The target is a phosphatase PAP2 family protein from Sphingomonadales.

Target sequence: MTKSSKMAKTGKALVDADAAIAEAVVPFRKSVPVRLISVASELGDQPQARAISIGVIALGLIRHEGRLIRAGARMLIAHEAATLAKNFVKRRIDRTRPRSRKNTESHKLKAGSNTEKEETSFPSGHSAGAAAMARAYSREFPEHRVAAYAGAGLIGIAQIPRCAHYLTDVGSGLAVGVAAEAVVDRLFNAVLGKTIELEKTPLPAS

Starting minibinder: SKKKKELKKRLKYAIKQYNEQIKKLDELIKELKNSDDEDEKKFIKIIILITITTILMLLVAIDIVEEKLKSV

In silico complex, binder last:
């Protein structure tokens, strides 16, 4: 047993206690939300959806309501998963039609469509994100599901006037969003089930 | 006094779990920085968000136990 071994144990115990005290005090809580905002902003796309989700999380933290924290987290994670799934599907569609893109006429049509389609592709992404978020929120607040789905529907419908003939893009976007949220729900319950049980948990066996 | 002892044990356990999740978060952030694949990065970010959620739930649990300790 050397002095440095004892100092390492004492240092860990002090860090654990100091981290707990600092985390229970203001600076620690602000650090965690800052990390969340930083990660969310790096994902890009639809900052309004991220802001709403983070706002719900923040409200849950302020009110000490785990239900709200879970709802906001489910919304945020489901939105990001839906975006990932939508981008994966989009790349597969792009791969299946590389010959069309190689032709100048297809590129010209795609460039014009891409200018409108960066907006119209986003309706499919907006629909996926909105559906995922509404479903994620409804997992924690089923009594609000009509309002949540109405909001998602309005977001999806609002994209249609900008993009003629994109009902199938909205429909496939909604399907992608629902599927992505279903995966997130299973993962979320598998990971956070232990933390929810911690609120009721007896002392650890010693 | 039995309630106080039990609350202190629960607080200690919650803080231990919190510190383990912070360490996991730090490891995930390192993995994110070391990744060159954009799809892998996005997947790691989702796992990071789940980890952060666990941390936030542990923070609330700690606050609740500390409040109960003050009133006992």
């Amino acid at each position: 047993m050397t002095k440095s071994s004892k100092m390492a144990k004492t240092g860990k115990a002090l860090v654990d206690a100091d981290a707990a005290i600092a985390e229970a005090v203001v600076p620690f809580r602000k650090s965690v939300p800052v990390r969340l905002i930083s990660v969310a902003s790096e994902l890009g796309d639809q900052p309004q959806a991220r802001a709403i989700s983070i706002g719900v999380i923040a409200l849950g933290l302020i009110r000490h309501e785990g239900r709200l924290i879970r709802a906001g987290a489910r919304m945020l994670i489901a939105h990001e998963a839906a975006t990932l799934a939508k981008n994966f599907v989009k790349r597969r569609i792009d791969r299946t039609r590389p010959r069309s893109r190689k032709n100048t006429e297809s590129h010209k049509l795609k460039a014009g469509s891409n200018t409108e389609k960066e907006e119209t592709s986003f309706p499919s992404g907006h629909s996926a994100g909105a559906a995922a978020m509404a479903r994620a929120y409804s997992r924690e607040f089923p009594e609000h599901r009509v309002a949540a789905y109405a909001g998602a529907g309005l977001i999806g419908i609002a994209q249609i006037p900008r993009c003629a003939h994109y009902l199938t893009d909205v429909g496939s976007g909604l399907a992608v969003g629902v599927a992505a949220e279903a995966v997130v729900d299973r993962l979320f319950n598998a990971v956070l089930g232990k933390t929810i049980e911690l609120e009721k948990t007896p002392l650890p066996a010693s | 006094s039995k309630k106080k002892k039990e609350l202190k044990k629960r607080l200690k356990y919650a803080i231990k779990q919190y510190n383990e999740q912070i360490k996991k978060l730090d490891e995930l952030i390192k993995e994110l920085k070391n990744s060159d694949d954009e799809d892998e990065k996005k997947f790691i970010k989702i796992i990071i968000l789940i980890t952060i959620t666990t941390i936030l739930m542990l923070l609330v649990a700690i606050d609740i136990v500390e409040e109960k300790l003050k009133s006992v």

All structures and binding effects described here are computed predictions, not measurements.

## Round 1: L58A and A61L

L58A with A61L is predicted to be strongly favorable for binding. On the binder's second helix, Ala58 gives up most of leucine's contact with target Thr195, while position 61, previously without a steady partner, now rests against Thr195, Leu198 and Glu199. Moving the hydrophobic bulk one helical turn probably lets it cover more target surface. This design becomes the parent.

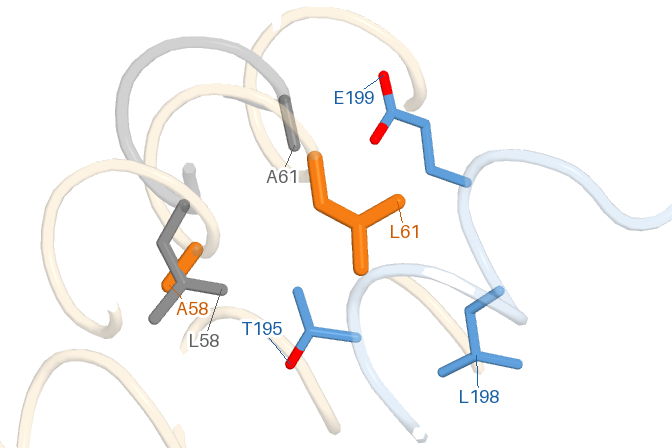
L58A and A61L beside target Thr195, Leu198 and Glu199, with old side chains gray, new ones orange and target residues blue. In every panel, a dashed line is a polar contact in that particular model; the description keeps to bonds found in a majority of the models.

## Round 2: T54A, L61N and K68Y

I'd call this trio a predicted loser for binding the target. Binder Ala54 keeps target Leu192 but lets go of Val191, and Asn61 only grazes Thr195 and Glu199. Binder Tyr68 adds hydrogen bonds to the backbone of the target's C-terminal tail, but these may not repay the lost leucine packing.

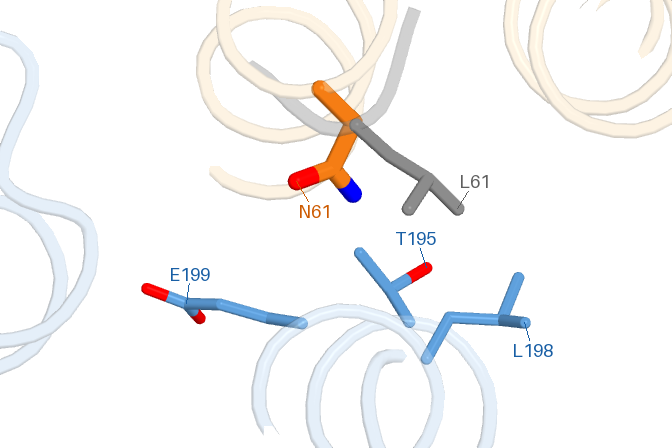
L61N beside target Thr195, Leu198 and Glu199.

## Round 3: Y13E and M57Y

The binder is changed by Y13E and M57Y. What follows for predicted binding is severe impairment. In the parent, Tyr13 on the first helix lies against target Lys194 and Leu198, while Met57 nestles among Gly66, Ile69, Arg70 and Leu192. The variant cannot be placed reliably on the target, so contacts cannot tell us which mutation is responsible.

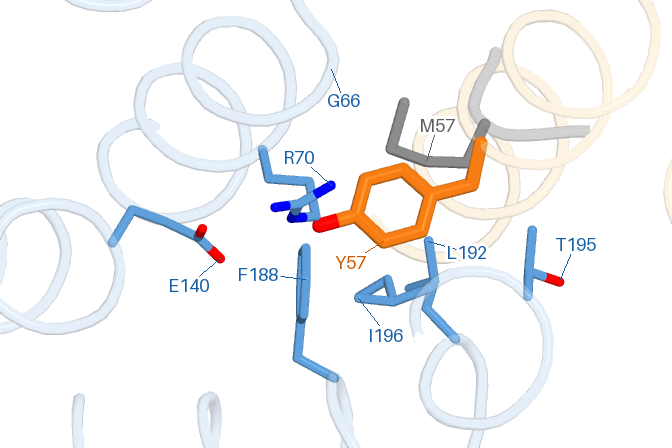
M57Y overlaid on the parent's pose, near target Gly66, Arg70 and Leu192.

## Round 4: L56I, A58Q and V60K

Together, L56I, A58Q and V60K are computed to be highly unfavorable for binding. Binder Gln58 hydrogen-bonds to target Thr195, and Lys60 to the backbone of target His64. However, the binder shifts, with position 56 leaving target Ile69 for Val32 and Leu36. The new polar bonds may come at the cost of the overall fit.

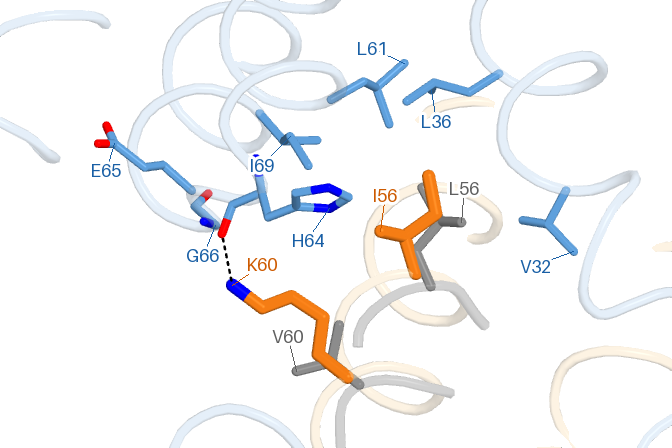
L56I and V60K near target Val32, Leu36, His64 and Ile69, with the parent overlaid on the new pose.

## Round 5: E6R, I46P and T54I

I'd call this set a heavy loser for predicted binding. The parent's Glu6 touches the target's tail, its Ile46 meets target Glu80 and Ala81, and its Thr54 meets Val191 and Leu192. No trustworthy pose emerges for the variant. Proline is a natural suspect because it interrupts a helix's backbone hydrogen bonds, though it isn't tested alone.

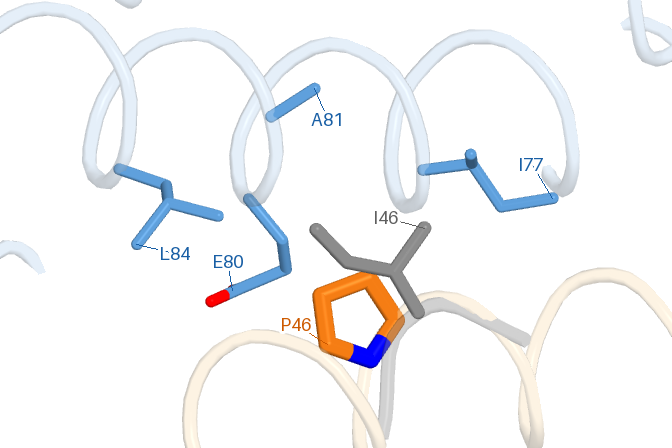
I46P overlaid on the parent's pose, near target Ile77, Glu80, Ala81 and Leu84.

## Round 6: M57Y and S71K

The binder takes on M57Y and S71K, and what follows is impaired binding in the prediction. Binder Tyr57 hydrogen-bonds to target Arg70 and Glu199, while position 71 still has no lasting partner. Meanwhile, binder Thr54, Leu56 and Leu61 lose target Val191, Ile69 and Leu198, respectively. The bulky ring may be making its contacts at its neighbors' expense.

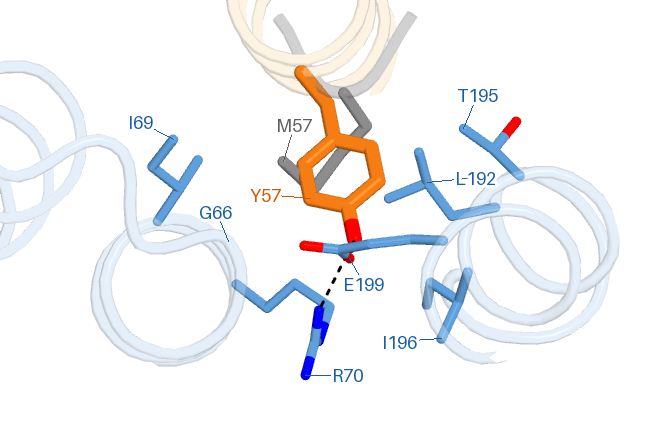
M57Y among target Arg70, Leu192, Thr195, Ile196 and Glu199.

## Round 7: L7Y, Y13L and M57H

This combination is predicted to be very unfavorable for binding. Binder His57 hydrogen-bonds to target Arg70 and Glu199 but lacks methionine's contacts with Ile69 and Leu192. Binder Tyr7 bonds to the backbone of target Pro204, and Leu13 no longer reaches target Lys194. Exchanging packing for hydrogen bonds appears to be a poor trade here.

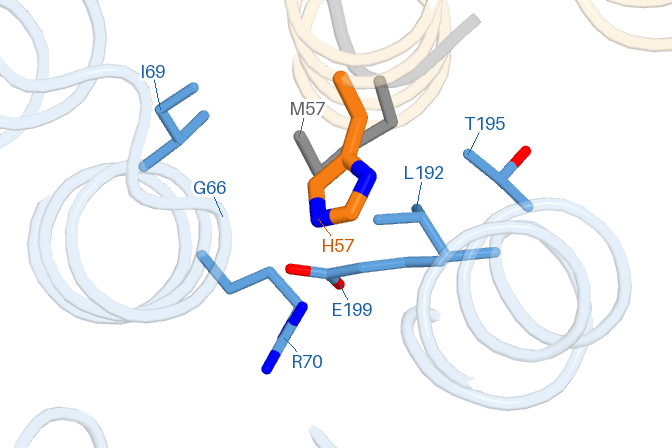
M57H among target Ile69, Arg70, Leu192 and Glu199.

## Round 8: R10K and Y13F

I'd call R10K with Y13F a loser for modelled binding. Binder Lys10 preserves arginine's hydrogen bonds to the backbone of target Leu198 and Thr201, but Phe13 loses target Lys194. The start of the first helix also trades target Leu203 for Pro204. Even conservative mutations seem able to unsettle this patch.

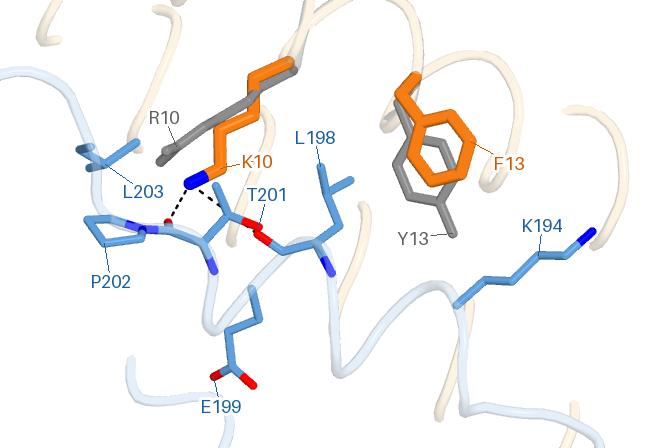
R10K and Y13F near target Lys194, Leu198 and Thr201, with the parent overlaid on the new pose.

## Round 9: L49M and L56F

The binder is changed by L49M and L56F. The expected consequence is weaker binding. Both second-helix positions keep their partners and add more: Met49 reaches target Glu80, and Phe56 reaches target Ile57 and Leu61. The contacts don't explain this result.

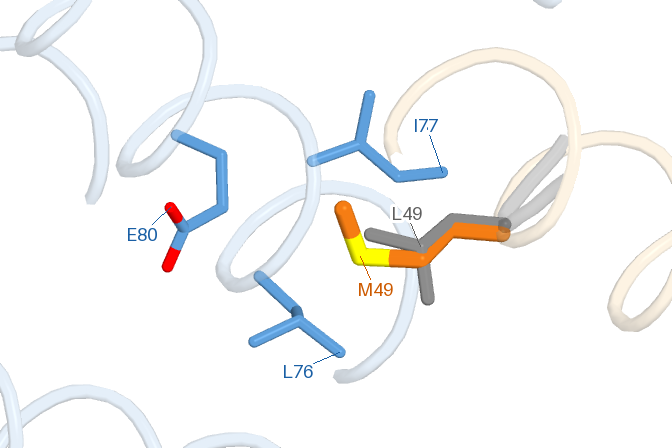
L49M beside target Leu76, Ile77 and Glu80.

## Round 10: K3Y and E6Y

K3Y with E6Y is modelled as strongly unfavorable for binding. The parent's Lys3 and Glu6 both lean on target Leu203, with Glu6 also touching Pro204. Neither tyrosine holds a stable contact. Long, flexible charged side chains can pack through their carbon atoms, and here they may follow the tail better than rigid rings do.

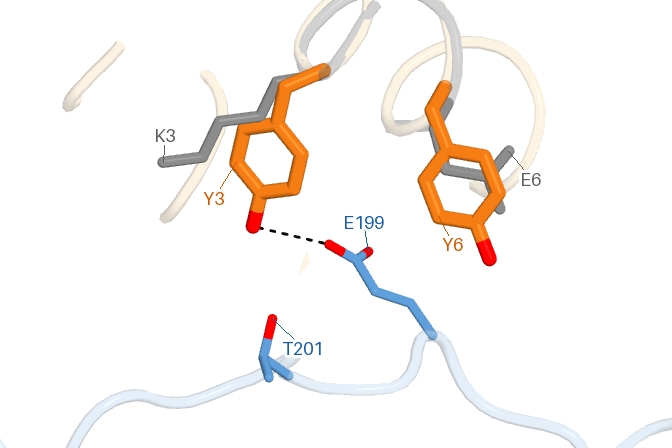
K3Y and E6Y with target Glu199 and Thr201, the parent overlaid on the new pose.

## Round 11: L7Y, Y13F and L49A

I'd call these three big losers, as a group, for predicted binding. Binder Phe13 keeps target Lys194 and Leu198, and Tyr7 bonds to the backbone of target Pro204. But binder Ala49 loses target Leu76, retaining only Ile77, and the pose moves. Shortening the leucine plausibly removes a hydrophobic support.

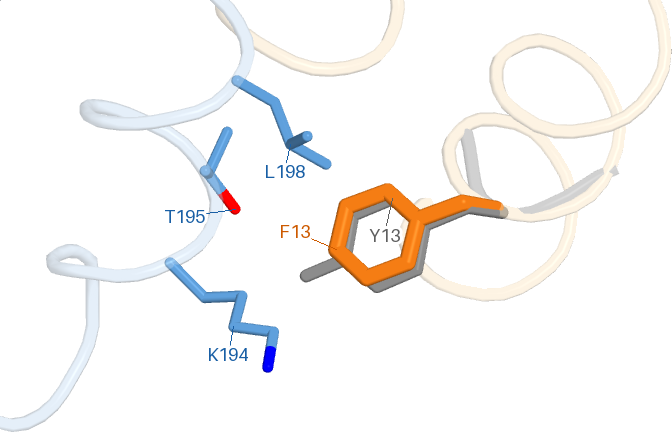
Y13F near target Lys194, Thr195 and Leu198, with the parent overlaid on the new pose.

## Round 12: R10E, L49F and L61F

The binder receives R10E, L49F and L61F. What follows is a steep fall in predicted binding. Without a dependable pose, any explanation is a guess. Glutamate cannot donate the hydrogen bonds that binder Arg10 gives the target backbone, and the phenylalanines may crowd sites that suit leucine.

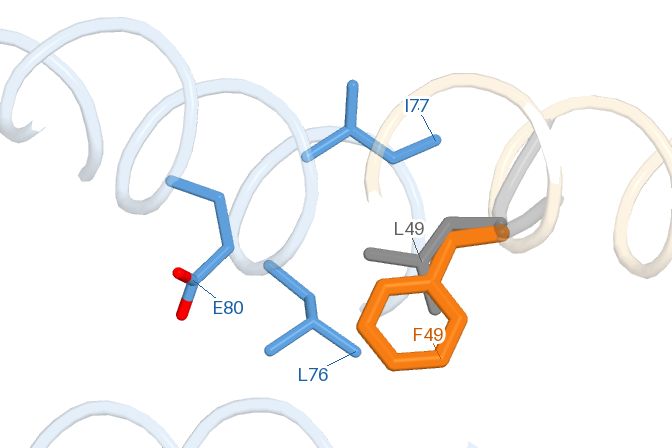
L49F overlaid on the parent's pose, beside target Leu76, Ile77 and Glu80.

## Round 13: R10K, Y13E and Q17E

This first-helix trio is computed to be unfavorable for binding. Where binder Gln17 only brushes target Thr195, Glu17 hydrogen-bonds to it and forms a salt bridge with Lys194. Yet binder Glu13 loses tyrosine's packing against that lysine, and the binder repositions. The new ion pair apparently doesn't offset the other changes.

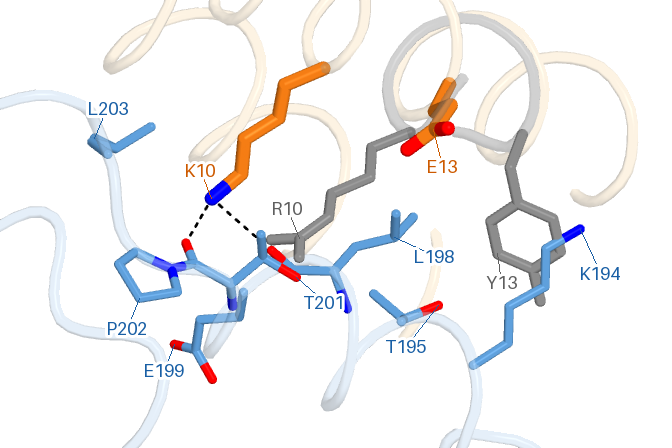
R10K and Y13E near target Lys194, Leu198, Thr201 and Leu203.

## Round 14: E6I and L7Y

I'd call E6I with L7Y a predicted loser for binding the target. Binder Tyr7 again bonds to the backbone of target Pro204, but binder positions 3 and 6 both release target Leu203. That loss accompanies every L7Y variant, suggesting that the ring competes with its neighbors for the tail.

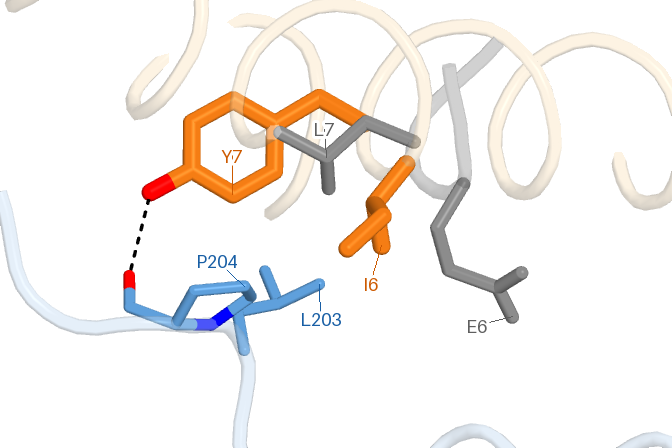
E6I and L7Y beside target Leu203 and Pro204.

## Round 15: T54A and M57Y

The binder is changed by T54A and M57Y. What follows for predicted binding is enhancement. Binder Tyr57 keeps all of methionine's partners, adds target Thr195 and Ile196, and hydrogen-bonds to Arg70 and Glu199. Binder Ala54 stays against target Leu192 while giving up Val191.

Both mutations appear in earlier losing combinations. Since they sit about a turn apart, the smaller residue at 54 may give the ring room to settle. The pair is carried forward in the new parent.

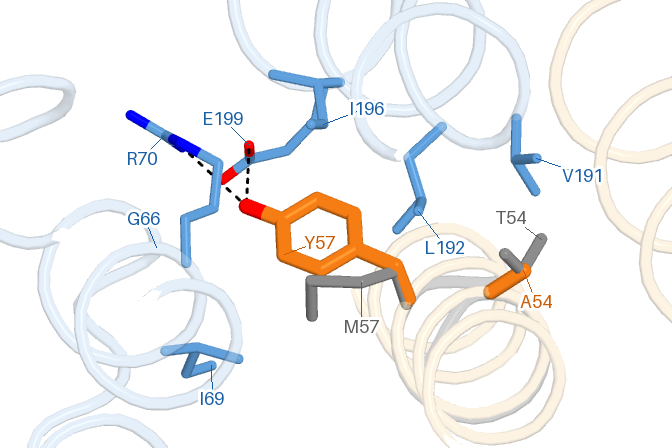
T54A and M57Y near target Arg70, Val191, Leu192 and Glu199, with the previous parent overlaid on the new pose.

## Round 16: K42G, Y57D and S71K

This set is predicted to be favorable for binding. Binder Asp57 touches less of the target than tyrosine but forms a salt bridge with Arg70, despite the like charge of target Glu199 nearby. Binder Gly42 gives up most of its contact with target Leu84 while removing a positive charge close to Arg91. Binder Lys71 has no steady partner.

Better charge matching at 42, 57 or both is a plausible reason, though the effects can't be separated. All three mutations enter the parent.

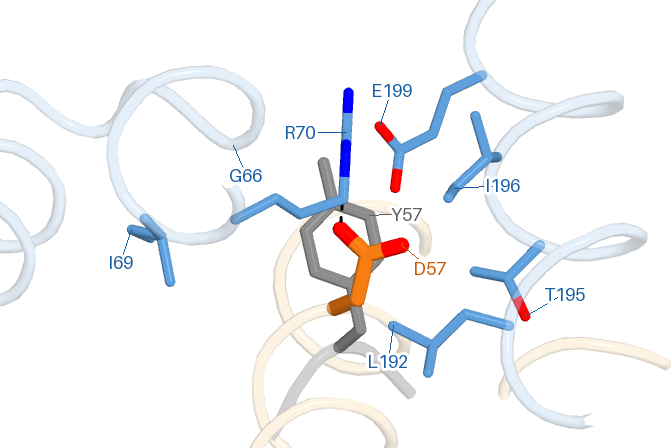
Y57D among target Arg70, Leu192, Thr195 and Glu199.

## Round 17: L7N, L49I and D57Q

I'd call this combination a loser for computed binding. Binder Gln57 hydrogen-bonds to target Arg70 and the Gly66 backbone but, being neutral, cannot keep the salt bridge. Binder Asn7 still meets target Leu203, and Ile49 adds target Leu76, while binder Glu6 comes away from the tail. Either the lost charge pair or the looser tail could matter, and the parent stays.

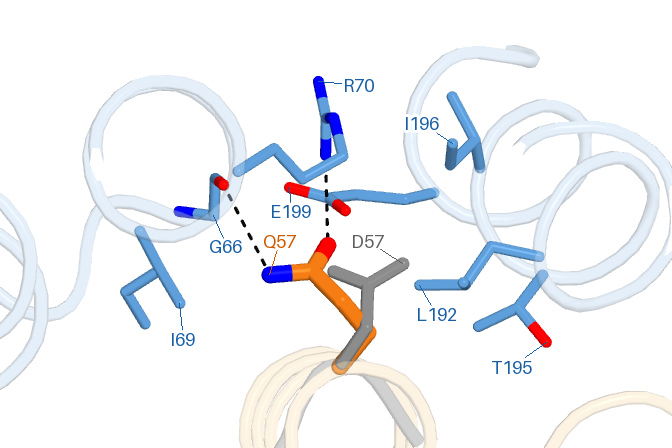
D57Q among target Gly66, Arg70 and Leu192.

## What the target wants

The best design is the one from round 16, with far better predicted binding than the start and a confidently modelled interface. It carries K42G, T54A, M57D, L58A, A61L and S71K.

Final sequence: SKKKKELKKRLKYAIKQYNEQIKKLDELIKELKNSDDEDEKGFIKIIILITITAILDALVLIDIVEEKLKKV

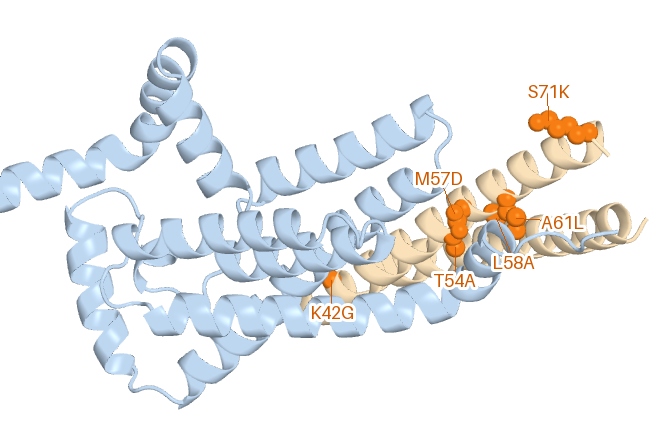
The final complex, with the target pale blue, the binder pale orange and side chains that differ from the start as orange spheres.

The predictions favor a mostly hydrophobic face on the binder's second helix. Ile46, Leu49, Ile50 and Thr53 cover the target surface around Ile77, Ala81, Phe188 and Val191. Leucine at 61, paired with alanine at 58, reaches target Thr195 and Leu198. Position 57 does best as an aspartate facing target Arg70, in a design with a small residue at 54 and no positive charge at 42. Binder Asp39 supplies an acidic partner for target Arg91.

On the first helix, they favor keeping Arg10 to bond with the target backbone, Tyr13 to cover target Lys194 and Leu198, and Lys3, Glu6 and Leu7 to hold the tail.

They argue against proline within the second helix, aromatic rings at 3, 6 or 7, and replacing the binder's Leu49 or Leu61. Extra hydrogen bonds seldom help when established packing is lost. Because every round changes several residues, these preferences rest on combinations, and a mutation that loses in one can win in another.